Designing a minibinder against a Flavobacteriaceae OmpH family protein

This site posed a problem of mixed chemistry: a binder had to cover aromatic and aliphatic side chains while accommodating the acidic and basic groups around them. The target was an OmpH family outer membrane protein from unclassified Flavobacteriaceae, possibly a single domain of it, and the binder was a 77-residue minibinder.

Target sequence: MVLAQNRARIGFMDMDRVLENLNDYKDANAALEDKISFWKEEIRNKQTKIDELQQKLDLERPLLTEELIEEREEDIAFEQEELNTYQQKRFGPQGDWLAQKVIFIQPIQDKILEAVKEVAENRKLDYVFDRSAEILVFHSEKKYDISSLVVKYINQKDKKKAREELVESRKQEQNAARQKVLEKRKREMDSIRKAKASEQK

Starting binder sequence: GDNEEKVRERFEAIAKKIIKKNPDMSVDEIRRYLRRKLEYEVIIAYRRGLLPFLKADEIMDEVIDEAIEYYKELKKR

Predicted complex (target, then binder):
């Protein structure tokens, strides 16, 4: 007879705290922030150009024919549309900011999700809730917080991967060096064979 | 207008929550953290058509400056 279990084992994690303790997240964030800052400056520059054109038109208006006023207004409207298009390209619904966020941040989020799964399995947790999400959490005891374990797991795995890459790189260097030695020996043996062949005749 | 007030209130609520959760950060650390979290909210406000991009960005800067002054007062205690 199987008795029903009436208690779920629940862990808590602070995603923001985990992210802030990972160096590659800090680097990815800096790269994304640089892109966003560059795009914001271009938007400001385009707006400044529009403002200057409008100011010049306002000052010159008493001296211009209606045809010339209309031409200036058309130039301003063109620049306003270019600004709108640029804003949509960078920050609109399918804008470049989202693509850049995926490129820089998603691999790190994937690493964290994998670490959460491993820590949860090791601790036999049924659920892990993110305290930094907008769920209502009035209190959670520190012993149920796996944030430090997730960071530790990621750091240990990154060190293992770095060591494995170093070992593989040294193997490739050794193989290249051995190949050079073998080629040198082959050339030396070929020279000896040619010398012996010349003596037999 | 009305969208401006709503966006400002949302940014202020997020900033207060962050300050409350992070009393031990340096002023420079909390400012950078506030900017990162609110910068996404600026983009969201723009994408939803609530405000022009530069206006939402201006509100973010104002909210951050006010939040930092509040944070400095809390650290004096």

All structures and binding changes described here came from computation, and none was measured in the lab.

In the starting model, the binder's second helix ran from the target's charged Asp16, Glu20 and Glu33 to its aromatic Phe91 and Trp97. The third helix lay against target Lys40, Ile43, Arg44 and Gln47. Each step made replacements in the reference, meaning the best binder up to that point, and was compared with it.

Step 1. N22Y+I43V improved predicted binding. In a binder loop, Asn22 had made no lasting contact, whereas the longer Tyr22 hydrogen-bonded to target Asp14 and rested against it and Arg17. Nearby, binder Asp24 gained a salt bridge to Arg17. In the second helix, Val43 touched target Phe91 and Trp97 as isoleucine had, although binder Tyr40 lost target Leu32 and binder Arg47 slipped off Trp97. The new loop contacts were a plausible source of the gain, but neither replacement was tested alone. Both entered the reference.

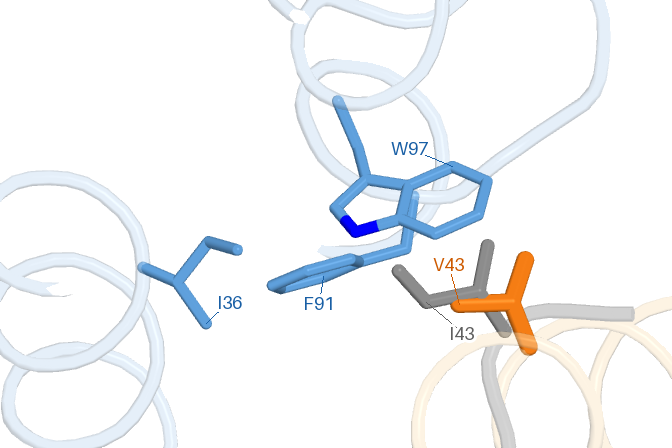
I43V is shown near target Ile36, Phe91 and Trp97, with the old side chain gray, the new one orange and target residues blue. Dashes in these pictures mark polar contacts in a single prediction; the text goes by what most predictions agree on, which may be fewer bonds.

Step 2. R35E left predicted binding about unchanged. Neither residue held a steady target contact from this second-helix position, which may explain why a charge reversal was tolerated. Elsewhere, the binder loop let go of target Arg17 and binder Glu39 lost its salt bridge to target Lys40, at no clear cost. The reference kept Arg35.

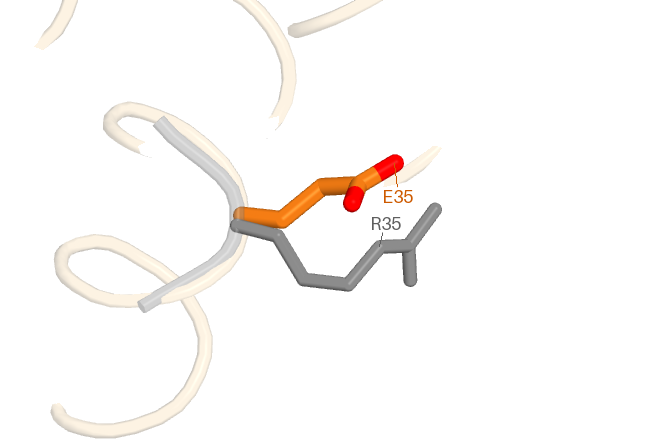
R35E is shown with no target residue close enough to be drawn.

Step 3. L54H was predicted to impair binding. From the third helix, Leu54 had lain across target Ile43, Arg44 and Gln47, but histidine reached only Gln47. A branched hydrocarbon probably suited the isoleucine and the nonpolar stem of the arginine better than a flat, polar ring did. Leu54 stayed.

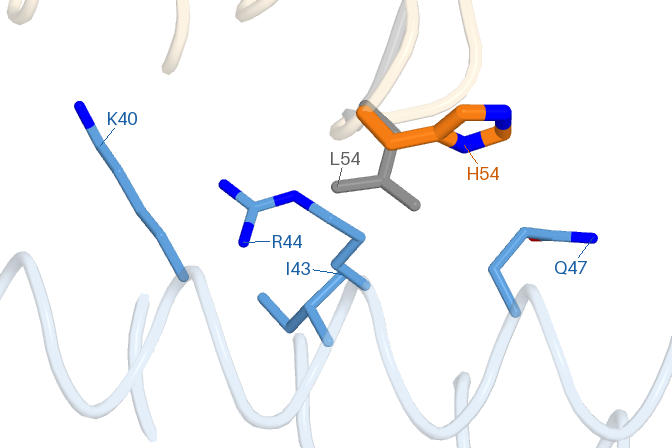
L54H is shown beside target Lys40, Ile43, Arg44 and Gln47.

Step 4. Y46H+L54A was far inferior by the score, and the binder could no longer be placed reliably. Binder Tyr46, in the second helix, had leaned on target Gln87 and Phe91 while hydrogen-bonding to Gln88. Histidine had less reach, and alanine removed most of the side chain that had covered target Ile43. Either loss could have mattered, and both replacements were discarded.

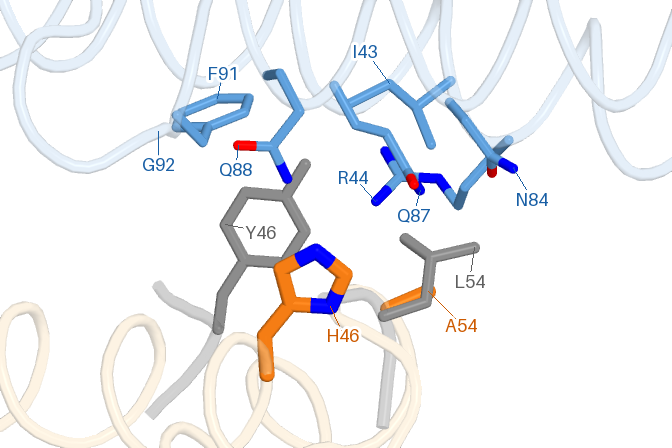
Y46H+L54A is shown with target residues including Ile43, Arg44, Gln87, Gln88 and Phe91.

Step 5. With Y40H+F53K, predicted binding was sharply reduced, and no dependable bound arrangement emerged. Binder Tyr40 had touched target Trp97, while Phe53 in the third helix had nestled among target Lys40, Ile43 and Phe91. Lysine would have brought a positive charge to that largely nonpolar spot, close to another lysine, and histidine offered Trp97 a smaller, more polar ring. Their effects could not be separated, and neither was kept.

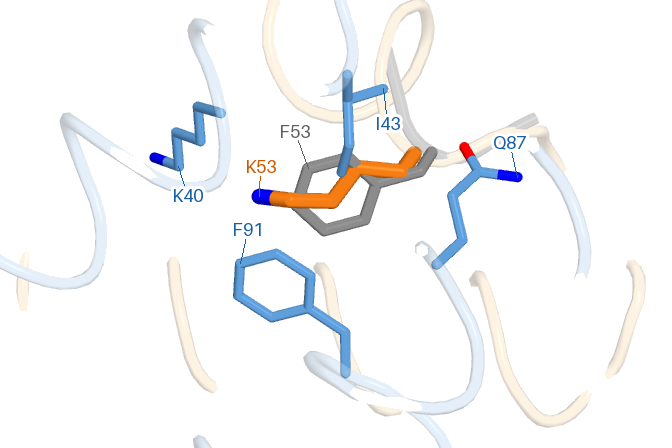
F53K is laid onto the earlier design's pose, near target Lys40, Ile43, Gln87 and Phe91.

Step 6. The Y22D+Y40F variant was predicted to bind much worse. Binder Asp22 formed a salt bridge with target Arg17 but gave up the tyrosine's hydrogen bond and packing with Asp14, and binder Asp24 lost its own bridge to Arg17. Phe40 still met target Trp97, while binder Tyr33 and Glu39 lost packing against target Glu20 and Ile36, respectively. Crowding acidic groups near Asp14 may have hurt, though the missing hydroxyl at binder position 40 could also have contributed. The reference retained both tyrosines.

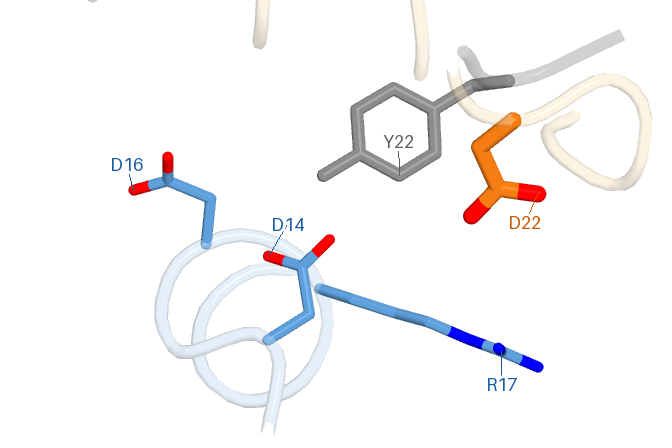
Y22D is shown beside target Asp14, Asp16 and Arg17.

Step 7. D24N+D57K greatly reduced predicted binding and left the binder's placement uncertain. Binder Asp24 had paired with target Arg17, and Asp57 in the third helix with target Lys40. Asparagine neutralized the first charge, while lysine reversed the second near target Lys40 and Arg44. Lost attraction and added repulsion were likely explanations, in unknown proportion. Both aspartates remained.

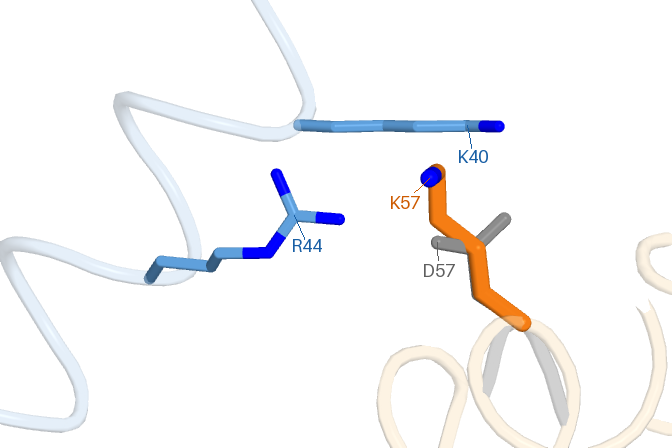
D57K is laid onto the earlier design's pose, beside target Lys40 and Arg44.

Step 8. E39L made no appreciable difference to predicted binding. In the second helix, Glu39 had touched target Ile36 and formed a salt bridge with target Lys40. Leucine kept Ile36 and reached Trp97, but could not form the bridge. The added nonpolar contact seemed roughly to repay the lost charge pair, and the reference stood.

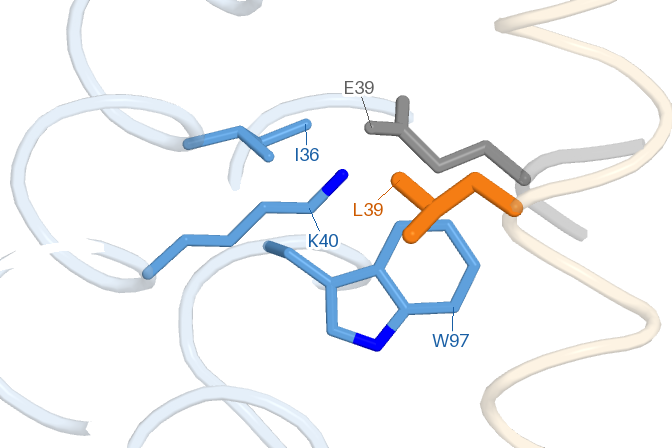
E39L is shown among target Ile36, Lys40 and Trp97.

Step 9. Y40L+V43Y was predicted to impair binding severely. Binder Leu40 only grazed target Trp97, while the bulkier Tyr43 extended beyond Phe91 and Trp97 to the target loop at Gly92 and Pro93. Binder Glu39 left target Ile36 and Lys40 for Lys101, and binder Arg32 and Arg36 gained salt bridges to target Glu20 and Asp16, respectively. These shifts suggested that moving the bulk along the helix had disturbed its seating, despite the new contacts. The pair was dropped.

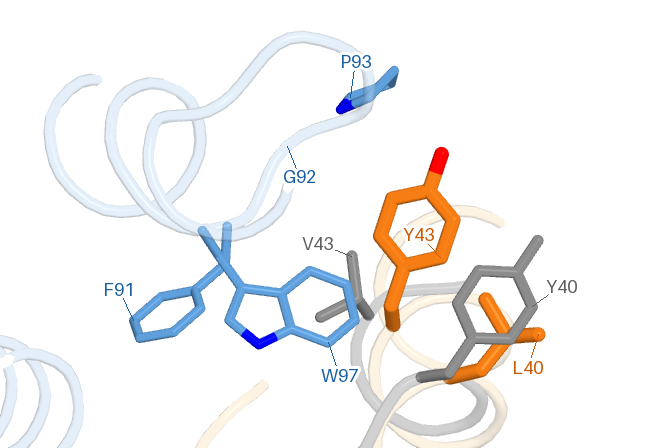
Y40L+V43Y is shown against target Phe91, Gly92, Pro93 and Trp97.

Step 10. M25L was inferior by the score. Neither side chain at this binder loop position touched the target consistently, but neighboring Tyr22 and Asp24 lost their contacts with target Arg17. Branched leucine may have altered the loop's shape. However, the same contacts had vanished harmlessly in step 2, so they did not fully explain the result. Met25 was retained.

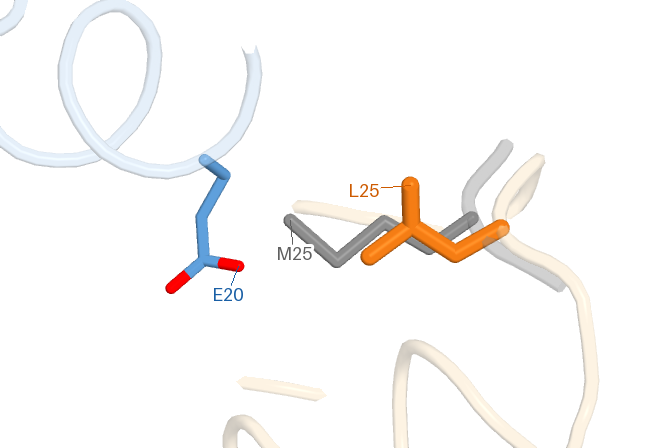
M25L is shown near target Glu20.

Step 11. Predicted binding fell steeply with D24E+R36K, although both replacements conserved charge. Binder Glu24 preserved the salt bridge to target Arg17 and added packing against it. In the second helix, Arg36 had bridged target Glu20 and Glu33 and touched Asn29; lysine kept Glu20 and hydrogen-bonded to target Tyr25, but lost the others. Arginine's broad guanidinium group may have spanned these acids better, though the longer loop residue could not be excluded as a cause. Neither was adopted.

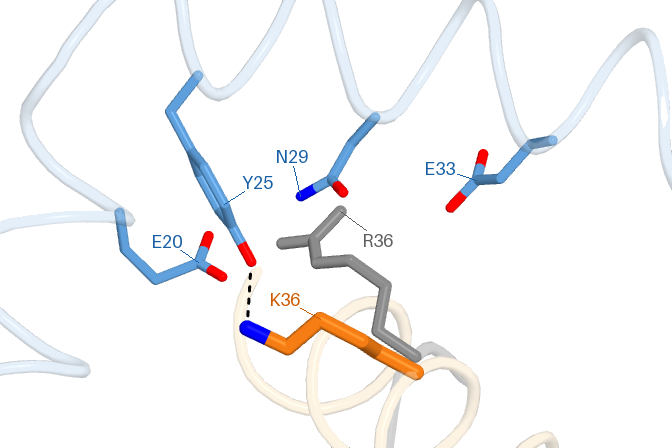
R36K is shown with target Glu20, Tyr25, Asn29 and Glu33.

Step 12. D57S reduced predicted binding. Serine hydrogen-bonded to target Lys40 in place of the aspartate's salt bridge and packing. Binder Leu54 also lost target Gln47, and binder Arg32 came close to the like-charged target Lys26. A short, neutral side chain was apparently a poor substitute for a carboxylate at this basic patch, consistent with step 7. Asp57 stayed.

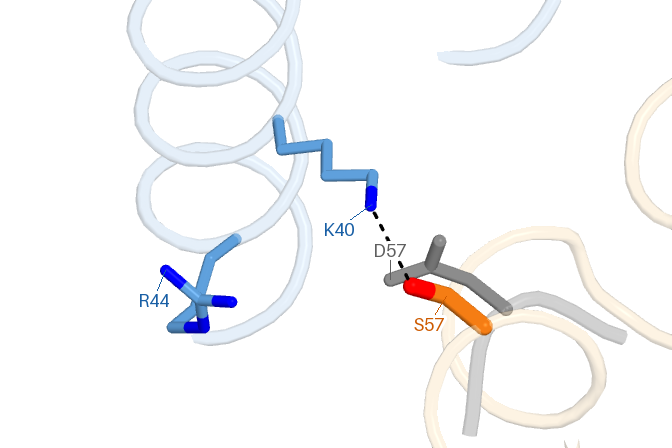
D57S is shown beside target Lys40 and Arg44.

Step 13. E39F was predicted to improve binding. Phenylalanine gave up the glutamate's salt bridge but fitted against target Ile36, Lys40, Phe91 and Trp97, while binder Arg47 lost contact with target Pro93. Leucine had only broken even here without reaching Phe91, so the broader ring probably filled this nonpolar recess more completely. Phe39 joined the reference.

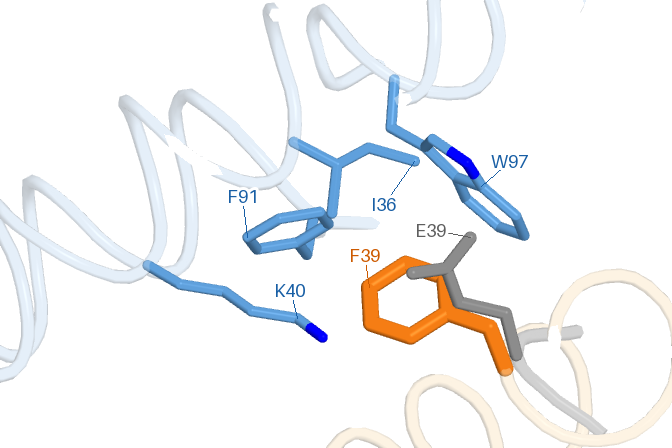
E39F is shown among target Ile36, Lys40, Phe91 and Trp97.

Step 14. The Y40W+F53Q variant was predicted to bind far worse, with no trustworthy model of the complex. Tryptophan enlarged the binder ring that had met target Trp97, and glutamine replaced the ring lying among target Lys40, Ile43 and Phe91 with a polar amide. Crowding or lost nonpolar contact could have been responsible. As in step 5, the two positions changed together, and the reference kept Tyr40 and Phe53.

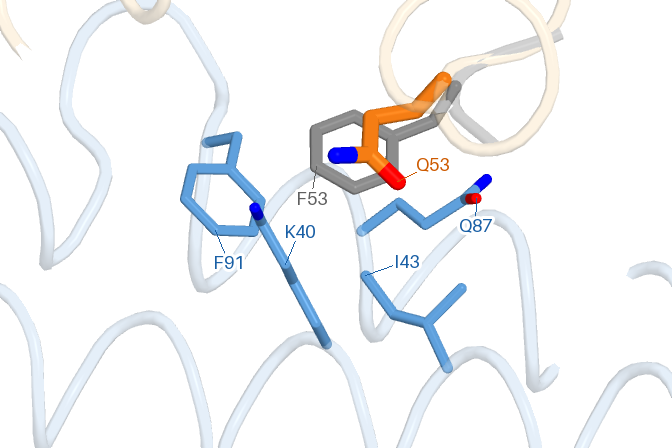
F53Q is laid onto the earlier design's pose, near target Lys40, Ile43, Gln87 and Phe91.

Step 15. R47K+L54K strongly impaired predicted binding, again leaving the binder without a well-defined position. Binder Arg47, in the second helix, had hydrogen-bonded to the backbone of target Phe91 and Gly92, a geometry that lysine might not have reproduced. Binder Lys54 would have put a positive charge beside target Ile43 and Arg44. Step 3 made the loss of leucine a reasonable suspect, without isolating it here. Both replacements were set aside.

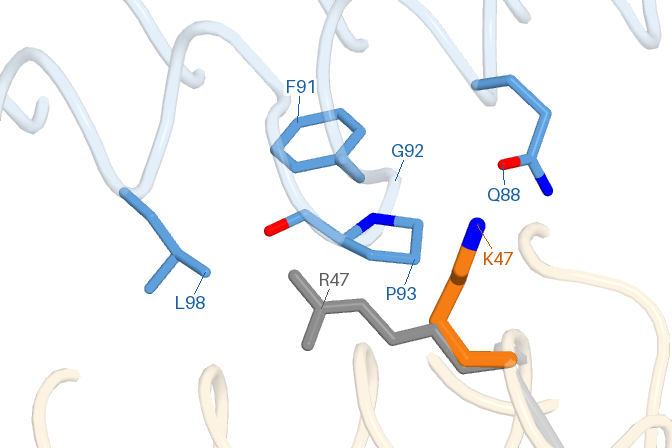
R47K is laid onto the earlier design's pose, near target Gln88, Phe91, Gly92, Pro93 and Leu98.

Step 16. F39Y greatly reduced predicted binding. Tyrosine touched the same target residues as phenylalanine: Ile36, Lys40, Phe91 and Trp97. Binder Tyr46 gained contact with Phe91, but Val43 lost it, and binder Asp57 lost a salt bridge to target Arg44. These small shifts hardly explained so large a drop. Perhaps the hydroxyl was crowded or buried without a partner, whereas the flexible glutamate had been able to pair with Lys40. Phe39 remained.

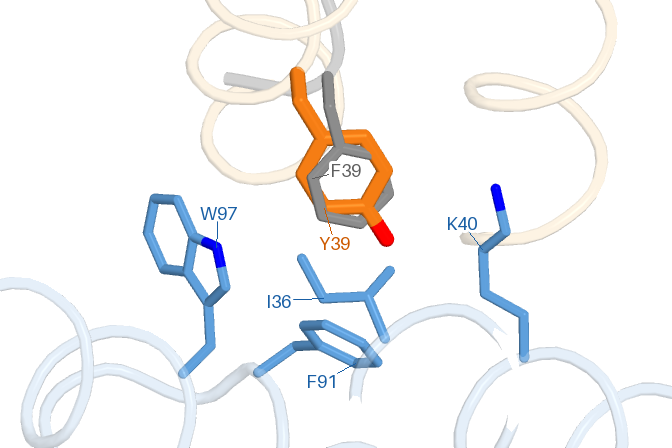
F39Y is shown among target Ile36, Lys40, Phe91 and Trp97.

Step 17. Y33L+R47Q was superior by the score. In the second helix, Leu33 stayed against target Asp16 but gave up the tyrosine's hydrogen bond to it and contact with Glu20. Binder Gln47 preserved the backbone hydrogen bonds to target Phe91 and Gly92 and settled against Gly92 and Pro93, suggesting that this loop needed no positive charge. Binder Arg32 gained a salt bridge to target Glu20, though it also neared Lys26, and binder Arg36 traded target Asn29 and Glu33 for a bridge to Asp16. Credit could not be divided between the replacements, and both were carried forward.

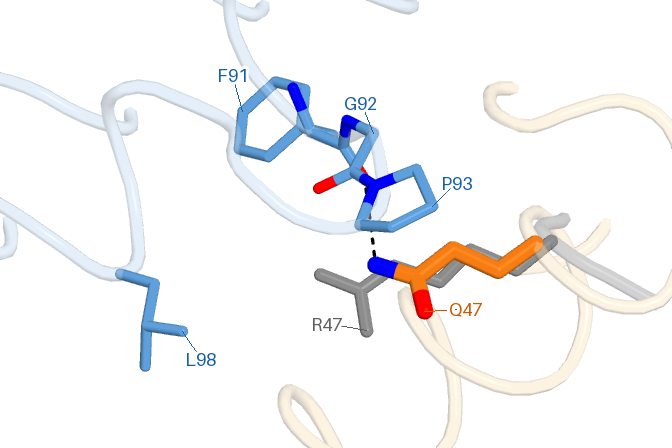
R47Q is shown beside target Phe91, Gly92, Pro93 and Leu98.

Step 18. After M25F+E29Q, predicted binding was essentially unchanged. Binder Met25 had only brushed target Arg17 and Glu20, whereas phenylalanine rested against both. In the second helix, Glu29 had scarcely reached Glu20, but Gln29 lay against it and hydrogen-bonded to its backbone. These contacts may have been too exposed to add much, and the reference was kept.

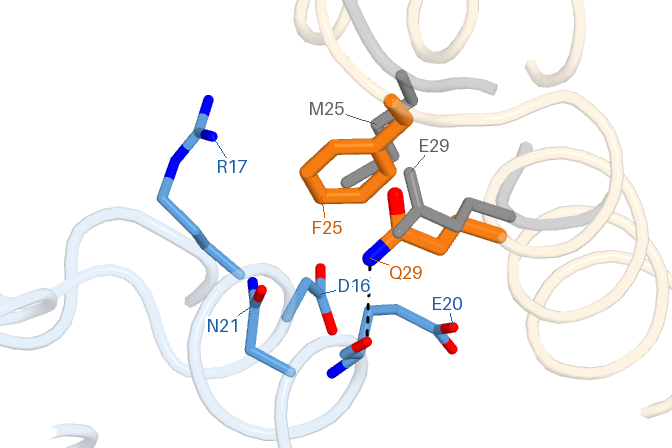
M25F+E29Q is shown near target Asp16, Arg17, Glu20 and Asn21.

The best design overall was the reference from step 17, carrying N22Y+Y33L+E39F+I43V+R47Q. It was predicted to bind far better than the starting design, and its interface was modelled with confidence.

Final binder sequence: GDNEEKVRERFEAIAKKIIKKYPDMSVDEIRRLLRRKLFYEVVIAYQRGLLPFLKADEIMDEVIDEAIEYYKELKKR

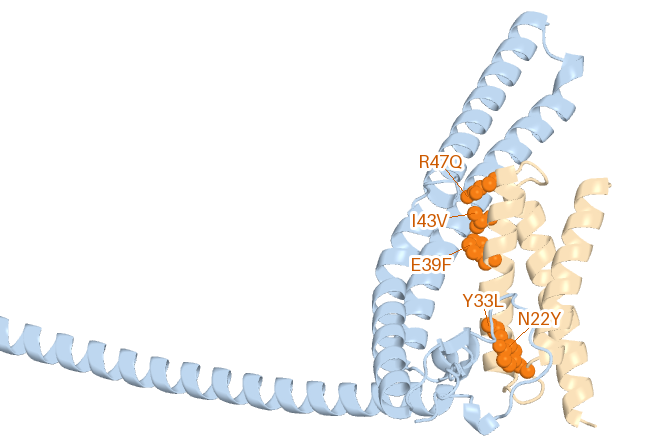
The whole final complex is shown with the target pale blue, the binder pale orange and side chains differing from the start as orange spheres.

Taken together, the predictions favored close nonpolar cover over target Ile36, Ile43, Phe91 and Trp97. Single replacements supported phenylalanine at binder position 39, over glutamate, leucine and especially tyrosine, and leucine over histidine at position 54. Binder Tyr40, Val43, Tyr46 and Phe53 completed this surface. Variants that substantially resized them or made them more polar fared badly, though always with a second replacement present.

Around that core, the predictions favored an acid at binder position 57 facing target Lys40 and Arg44. With evidence only from paired replacements, they also favored Tyr22 and Asp24 toward target Asp14 and Arg17, Leu33 and Arg36 near target Asp16, and a glutamine at binder position 47 hydrogen-bonding to the target's loop backbone. The changes to avoid, by these predictions, were a hydroxyl on the ring at binder position 39, leucine at loop position 25, loss of the acid at position 57, and probably lysines facing the target's basic patch.